# Minibinder variants against an archaeal PhoU domain-containing protein

Target sequence: MDEDQRTIPKPADHPNEKLLFLRENMVHLTNQLSMPVIEVALVISKYLRIVSDSLEKAAEKGGEKLPEDILSPIPIESDPKSDSTAGISSFPLESIIGRVDEDRMDILDTLIRNVLNESELEFIPALRELREWEYEIRVQLSNVSRPGGLFSPVSLSDGS

Starting binder sequence: SEGKTLAQLAKELYRAFLESQANPSEESQANLAKALEDFVAKRREERDPDAPESWGNKDFLREMLKEVFLAVLEEELHYLVLQ

Modelled complex:
């Protein structure tokens, strides 16, 4: 019976199962809610900070260094030469703050937090996954030329 | 009325999301809509706008938005310098 496939994986489950659950639910949730790319970017940025800070504390306590490949964003190799270079830097911050939807962000925030906490997903794999999401979001954000584009539904790739 | 915690409502919401994907129907969509409504209502009751990492806290929201913008700007600057 497949009932257990619809619940958060247990701590003993393989990290790949935990990551798949998280990814599938995040993709479905953001699609169902038509979540603006900026709202997803904000939540992902929060969890990048939380997971990174936790890893840094653990590495400091253990006297070890973190893998270099997860410490920085995945580089974007596409050409951002469009005339949108004045885009995001000219956007009024307070106008964006007034437009974001706290409820949608809370739903996504709670999904990520519950999966991390209940599955005990290891933070290095979690950070790698968050970096992949960050990459896709930054690609979309780099193409935004007007403030309204920040509120376009996030475009997340699962291979098509 | 419910006595359910936010965590319990979140689990019901995730189950409803997966069900609507696996078995799309008028019923599964109605169940998803109800689960969303219940979760949002509970979250609004519990939201503390003064909490330092709450999306209702405008100082936190402003800080996170600046981080997102900085990351995008740093990428654009890095690309321009390499040309």
């Amino acid at each position: 019976m497949d009932e257990d496939q619809r619940t958060i994986p247990k701590p003993a489950d393989h990290p790949n199962e935990k990551l798949l659950f998280l990814r599938e639910n995040m993709v479905h949730l953001t699609n169902q809610l038509s979540m603006p790319v900026i709202e997803v970017a904000l939540v992902i940025s929060k969890y990048l900070r939380i997971v990174s800070d936790s890893l840094e504390k653990a590495a400091e306590k253990g006297g070890e260094k973190l893998p270099e490949d997860i410490l920085s964003p995945i580089p974007i190799e596409s050409d951002p030469k469009s005339d949108s270079t004045a885009g995001i830097s000219s956007f009024p911050l307070e106008s964006i703050i007034g437009r974001v939807d706290e409820d949608r962000m809370d739903i996504l925030d709670t999904l990520i937090r519950n999966v991390l906490n209940e599955s005990e997903l290891e933070f290095i794999p979690a950070l790698r996954e968050l970096r992949e999401w960050e990459y896709e979001i930054r690609v979309q954000l780099s193409n935004v030329s007007r403030p309204g584009g920040l509120f376009s539904p996030v475009s997340l790739s699962d291979g098509s | 009325s419910e006595g359910k915690t936010l965590a319990q409502l979140a689990k019901e919401l995730y189950r409803a999301f997966l069900e609507s994907q696996a078995n799309p129907s008028e019923e599964s969509q109605a169940n998803l809509a109800k689960a969303l409504e219940d979760f949002v209502a509970k979250r609004r009751e519990e939201r503390d706008p003064d909490a330092p990492e709450s999306w209702g806290n405008k100082d936190f929201l402003r800080e996170m938005l600046k981080e997102v913008f900085l990351a995008v700007l740093e990428e654009e600057l890095h690309y321009l310098v390499l040309q």

All structures and binding outcomes described here were computed, not measured.

## S20->H and E63->D

The first candidate paired S20->H in helix 1 with E63->D in helix 3, and predicted affinity was essentially unchanged. Histidine gave up serine's hydrogen bond to target H28 and only grazed target Q32, while binder F17 lost its backbone hydrogen bond to H28. D63 turned a marginal contact with target R49 into a salt bridge, so gains and losses may have cancelled. The starting design remained the parent.

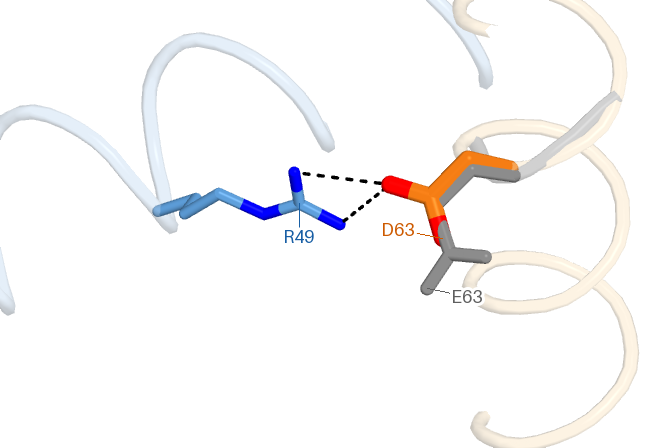
E63->D beside target R49, with the old side chain gray, the new one orange and the target blue. Dashes in these pictures mark polar contacts in a single prediction; the text counts only contacts that most of the models share.

## L65->V

L65->V in helix 3 came out level with the parent in the prediction. Leucine lay against target I38, L42, L93 and I96, whereas the shorter valine reached only L42 and L93. This hydrophobic patch apparently tolerated less filling, but leucine was kept.

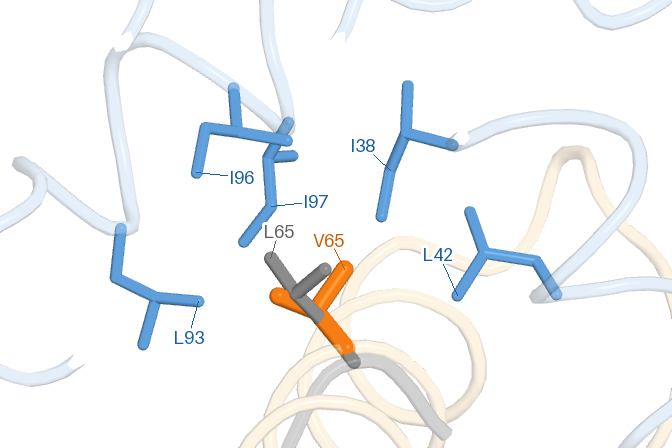
L65->V among target I38, L42, L93, I96 and I97.

## L18->V

Predicted affinity held steady with L18->V in helix 1, and the parent stayed. Leucine had rested against target R6 and N25, while valine merely brushed N25, suggesting that leucine's bulk contributed little.

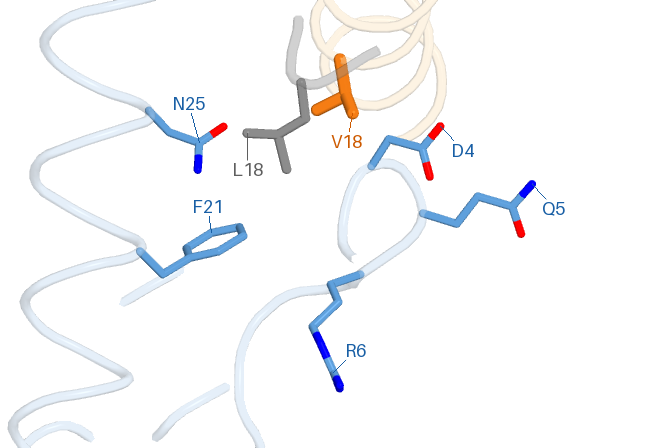
L18->V near target R6, F21 and N25.

## F17->E and L18->A

With F17->E and L18->A together in helix 1, predicted affinity rose. Glutamate kept phenylalanine's contacts with target H28 and L29, lost Q32, and hydrogen-bonded to the L29 backbone in place of the earlier bond to H28. Alanine retained target R6 but not N25. Smaller or more polar side chains may suit this partly polar surface, though neither mutation was tested alone. Both were carried forward.

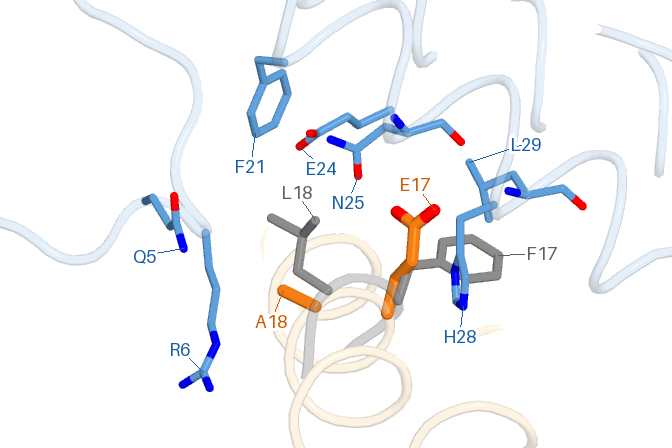
F17->E and L18->A with target R6, N25, H28 and L29.

## P24->G

The loop mutation P24->G was equivalent to the new parent by the score and was not kept. Neither residue made a lasting contact with the target.

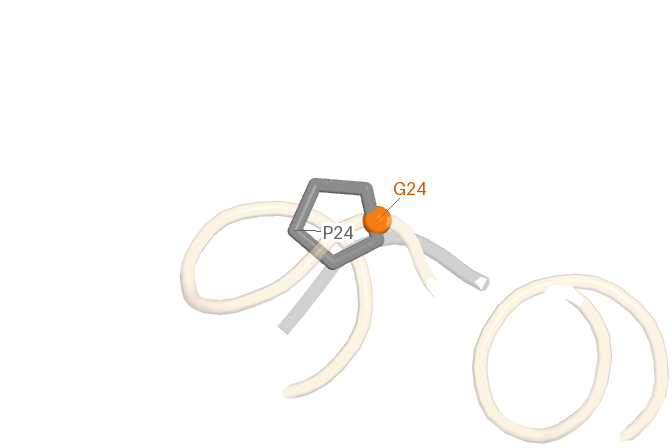
P24->G, with no target residue close enough to draw.

## E74->P

E74->P, in the loop between helices 3 and 4, came out ahead in the prediction and joined the parent. Glutamate had no stable target contact, and proline only skimmed target T85, so direct contacts explained little. Elsewhere, binder L80 and R44 gained packing against target S89 and D103, respectively, while binder K58 lost a salt bridge to target E102 and binder F69 left target L150. Proline restricts the backbone and may have helped position helix 4.

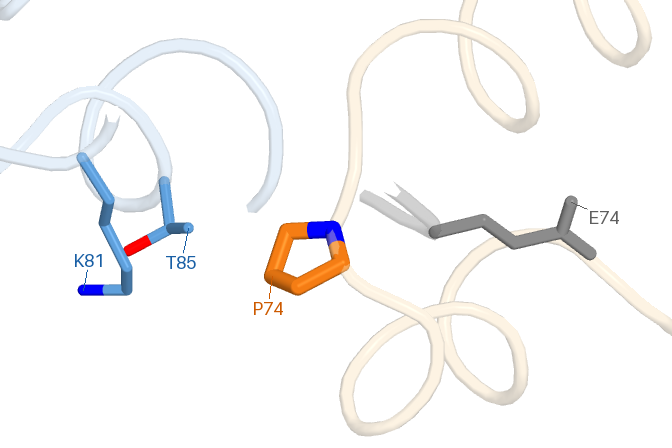
E74->P near target K81 and T85.

## E67->Q

E67->Q in helix 3 left predicted affinity about where it was. A salt bridge to target R49 gave way to hydrogen bonds with the side chain and backbone of target S45, plausibly an even trade. Glutamate stayed.

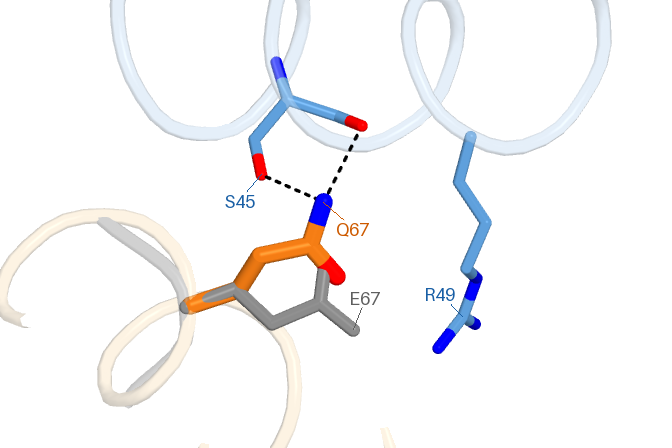
E67->Q beside target S45 and R49.

## R15->D

Predicted affinity fell with R15->D in helix 1, so arginine was retained. Neither residue contacted the target consistently, but binder Y14 lost its contact with target I8 and its hydrogen bond to N114, and binder E17 parted from target N25. The charge reversal, or aspartate's poor helix propensity, may have unsettled this stretch.

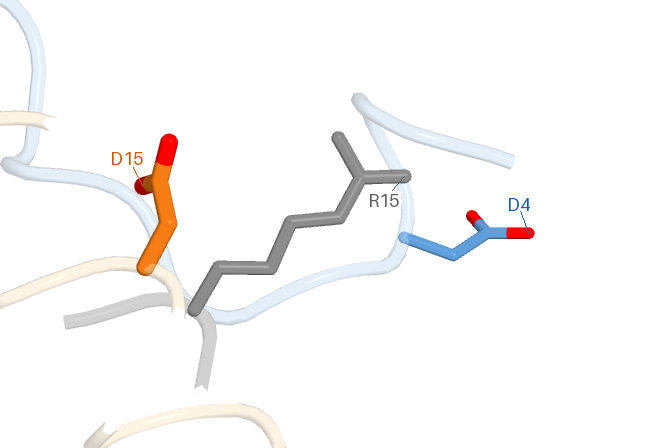
R15->D near target D4.

## L36->I

The candidate carrying L36->I in helix 2 tied with the parent in the prediction and was set aside. Both isomers leaned on target L33, consistent with a conservative hydrophobic exchange.

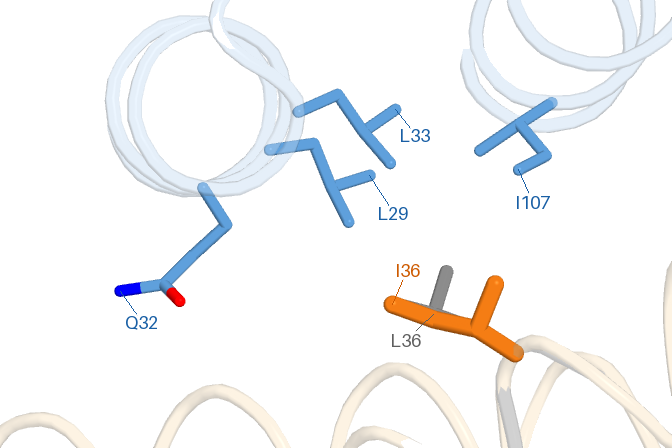
L36->I among target L29, Q32, L33 and I107.

## S20->L and E63->K

Combining S20->L in helix 1 with E63->K in helix 3 made no appreciable difference to predicted affinity. Position 20 exchanged a glancing contact with target H28 for one with Q32, and lysine forfeited the salt bridge to target R49. A new bridge between binder E19 and target R6 may have compensated. Neither mutation was kept.

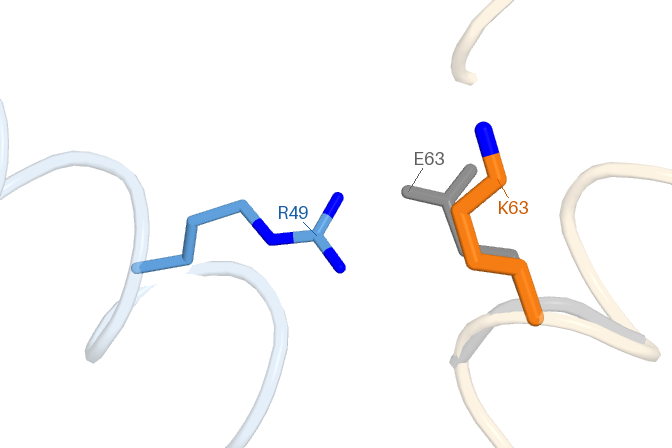
E63->K beside target R49.

## V72->M

V72->M, at the end of helix 3, was neither superior nor inferior by the score. Valine sat against target I88 and L141, whereas the longer methionine reached A41, S45 and R138. Binder L73 and L77 took over target L141 and I88, respectively, perhaps offsetting the shift. The parent kept valine.

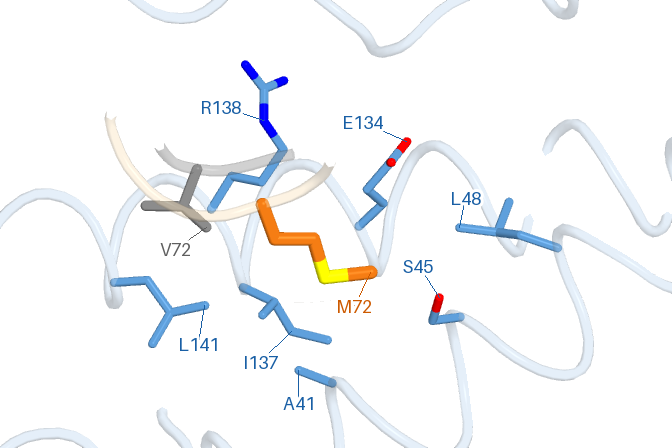
V72->M with target A41, S45, R138 and L141.

## E17->W

E17->W in helix 1 came out behind in the prediction and was dropped. Tryptophan covered target H28, L29 and Q32, much as the original phenylalanine had, but lacked the N25 contact and H28 hydrogen bond that glutamate made in the parent. Binder Q29 also lost its hydrogen bond to target Q32. Polar pairing seemed to matter more here than aromatic bulk.

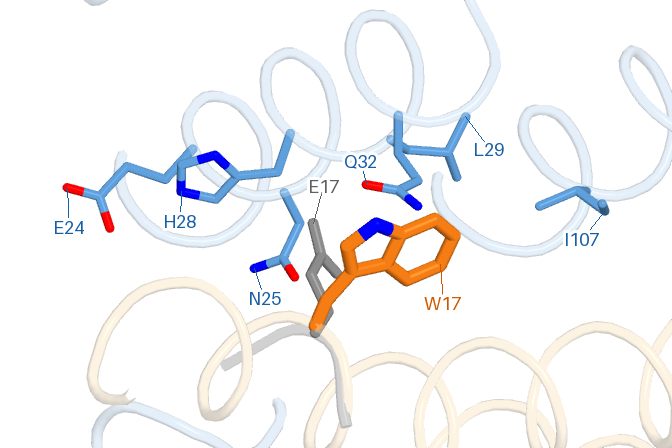
E17->W among target N25, H28, L29 and Q32.

## Q21->N

With Q21->N in helix 1, predicted affinity was similar to the parent's. The shorter amide stayed against target H28 and added a hydrogen bond to it, without evident benefit, so glutamine remained.

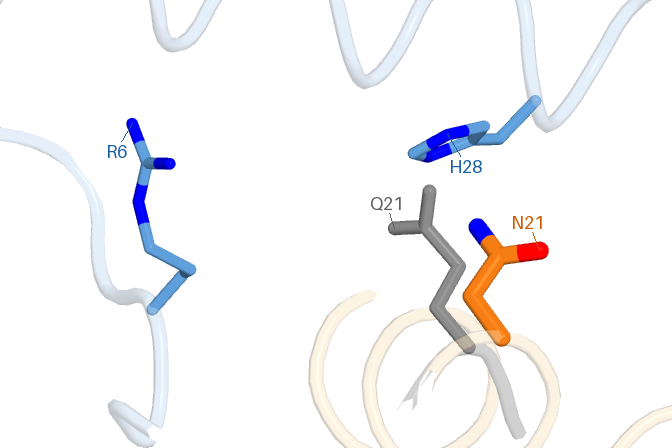
Q21->N near target R6 and H28.

## L61->V

L61->V in helix 3 matched the parent by the score and was not adopted. Leucine spanned target L42, I97 and V100, while valine met only I97. A new salt bridge from binder E53 to target R49 may have helped balance the lost packing.

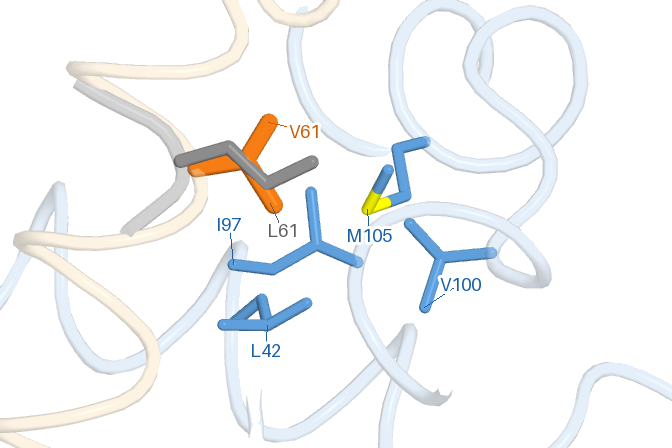
L61->V with target L42, I97, V100 and M105.

## Y14->V

Predicted affinity was higher with Y14->V in helix 1, and this candidate became the parent. Valine preserved tyrosine's contacts with target I8 and L111 and replaced the hydrogen bond to target N114 with simple packing. Further along, binder A18 gained target F21, and binder Q21 gained target E24 and N25, although helix 2 lost some packing against target Q32, L33 and D103. The smaller side chain may have let helix 1 settle closer.

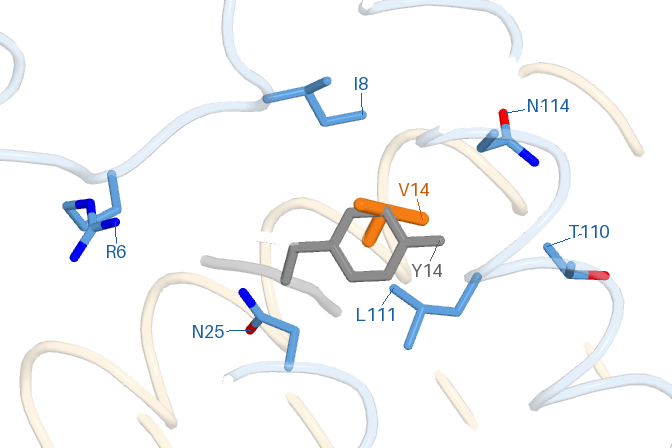
Y14->V among target I8, T110, L111 and N114.

## V72->N

V72->N in helix 3 came out even in the prediction, leaving the parent unchanged. Asparagine touched the same target residues as valine, I88, R138 and L141, suggesting that this mixed site could accommodate a small polar group.

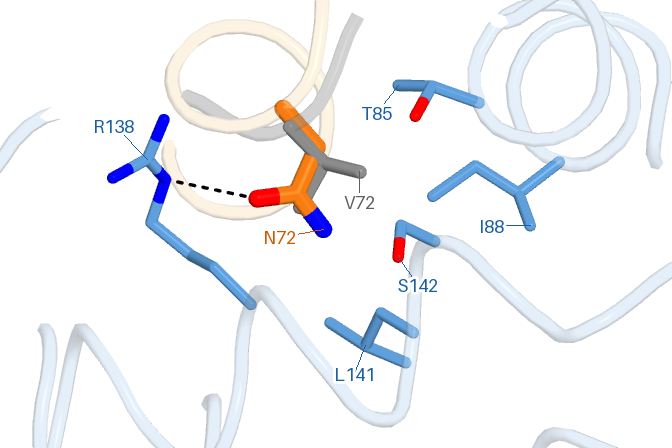
V72->N near target T85, I88, R138 and L141.

## V72->D

Predicted affinity hardly moved with V72->D at the same position, and valine was retained. Aspartate kept target I88, lost R138 and L141, and formed no salt bridge, while binder L80 left target S89. The contacts did not explain why these losses were tolerated.

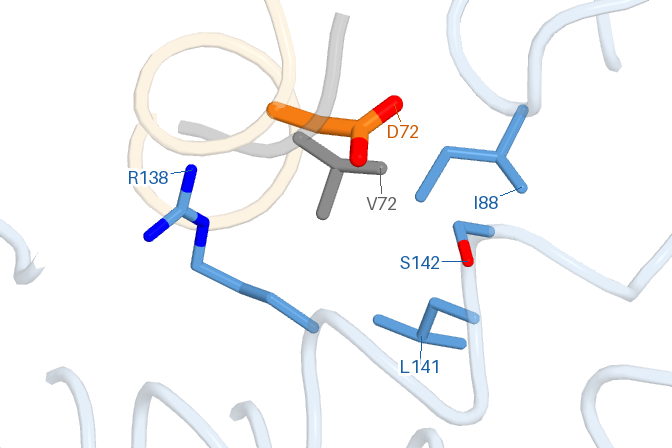
V72->D beside target I88, R138, L141 and S142.

## Y14->V, F17->E, L18->A and E74->P together

The best design carried these four mutations and was far superior to the start by the score, with a confidently predicted interface.

Final binder sequence: SEGKTLAQLAKELVRAEAESQANPSEESQANLAKALEDFVAKRREERDPDAPESWGNKDFLREMLKEVFLAVLPEELHYLVLQ

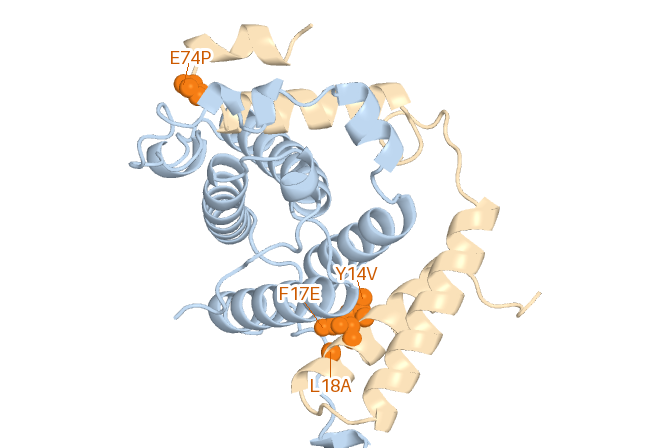
The final complex, with the target pale blue, the binder pale orange and the side chains that differ from the start as orange spheres.

## What the predictions favored

Along binder helix 1, the predictions favored a compact hydrophobic residue at 14, facing target I8 and L111, and glutamate at 17, facing target N25, H28 and L29, accompanied by alanine at 18. They also favored proline at 74, possibly for its backbone shape.

Much of the modelled interface rested on positions that were never varied, so their needs could only be inferred from contacts. Binder F39 and V40 supplied nonpolar surface around target I107, and binder R43, R44 and R47 offered positive charge to the target's acidic E102, D103 and D106. Binder W55 lay across target L42, V43 and M105 and hydrogen-bonded to D109. Binder M64, V68 and F69 extended that hydrophobic face along helix 3, toward target I88, L93 and I96.

On the same face, binder positions 61 and 65 each tolerated valine, and 72 accepted larger, polar or acidic residues, all without predicted gain. Neither salt bridge to target R49, from binder 63 or 67, appeared essential individually. The changes the predictions argued against were both in helix 1: a bulky aromatic at 17 and aspartate in place of R15.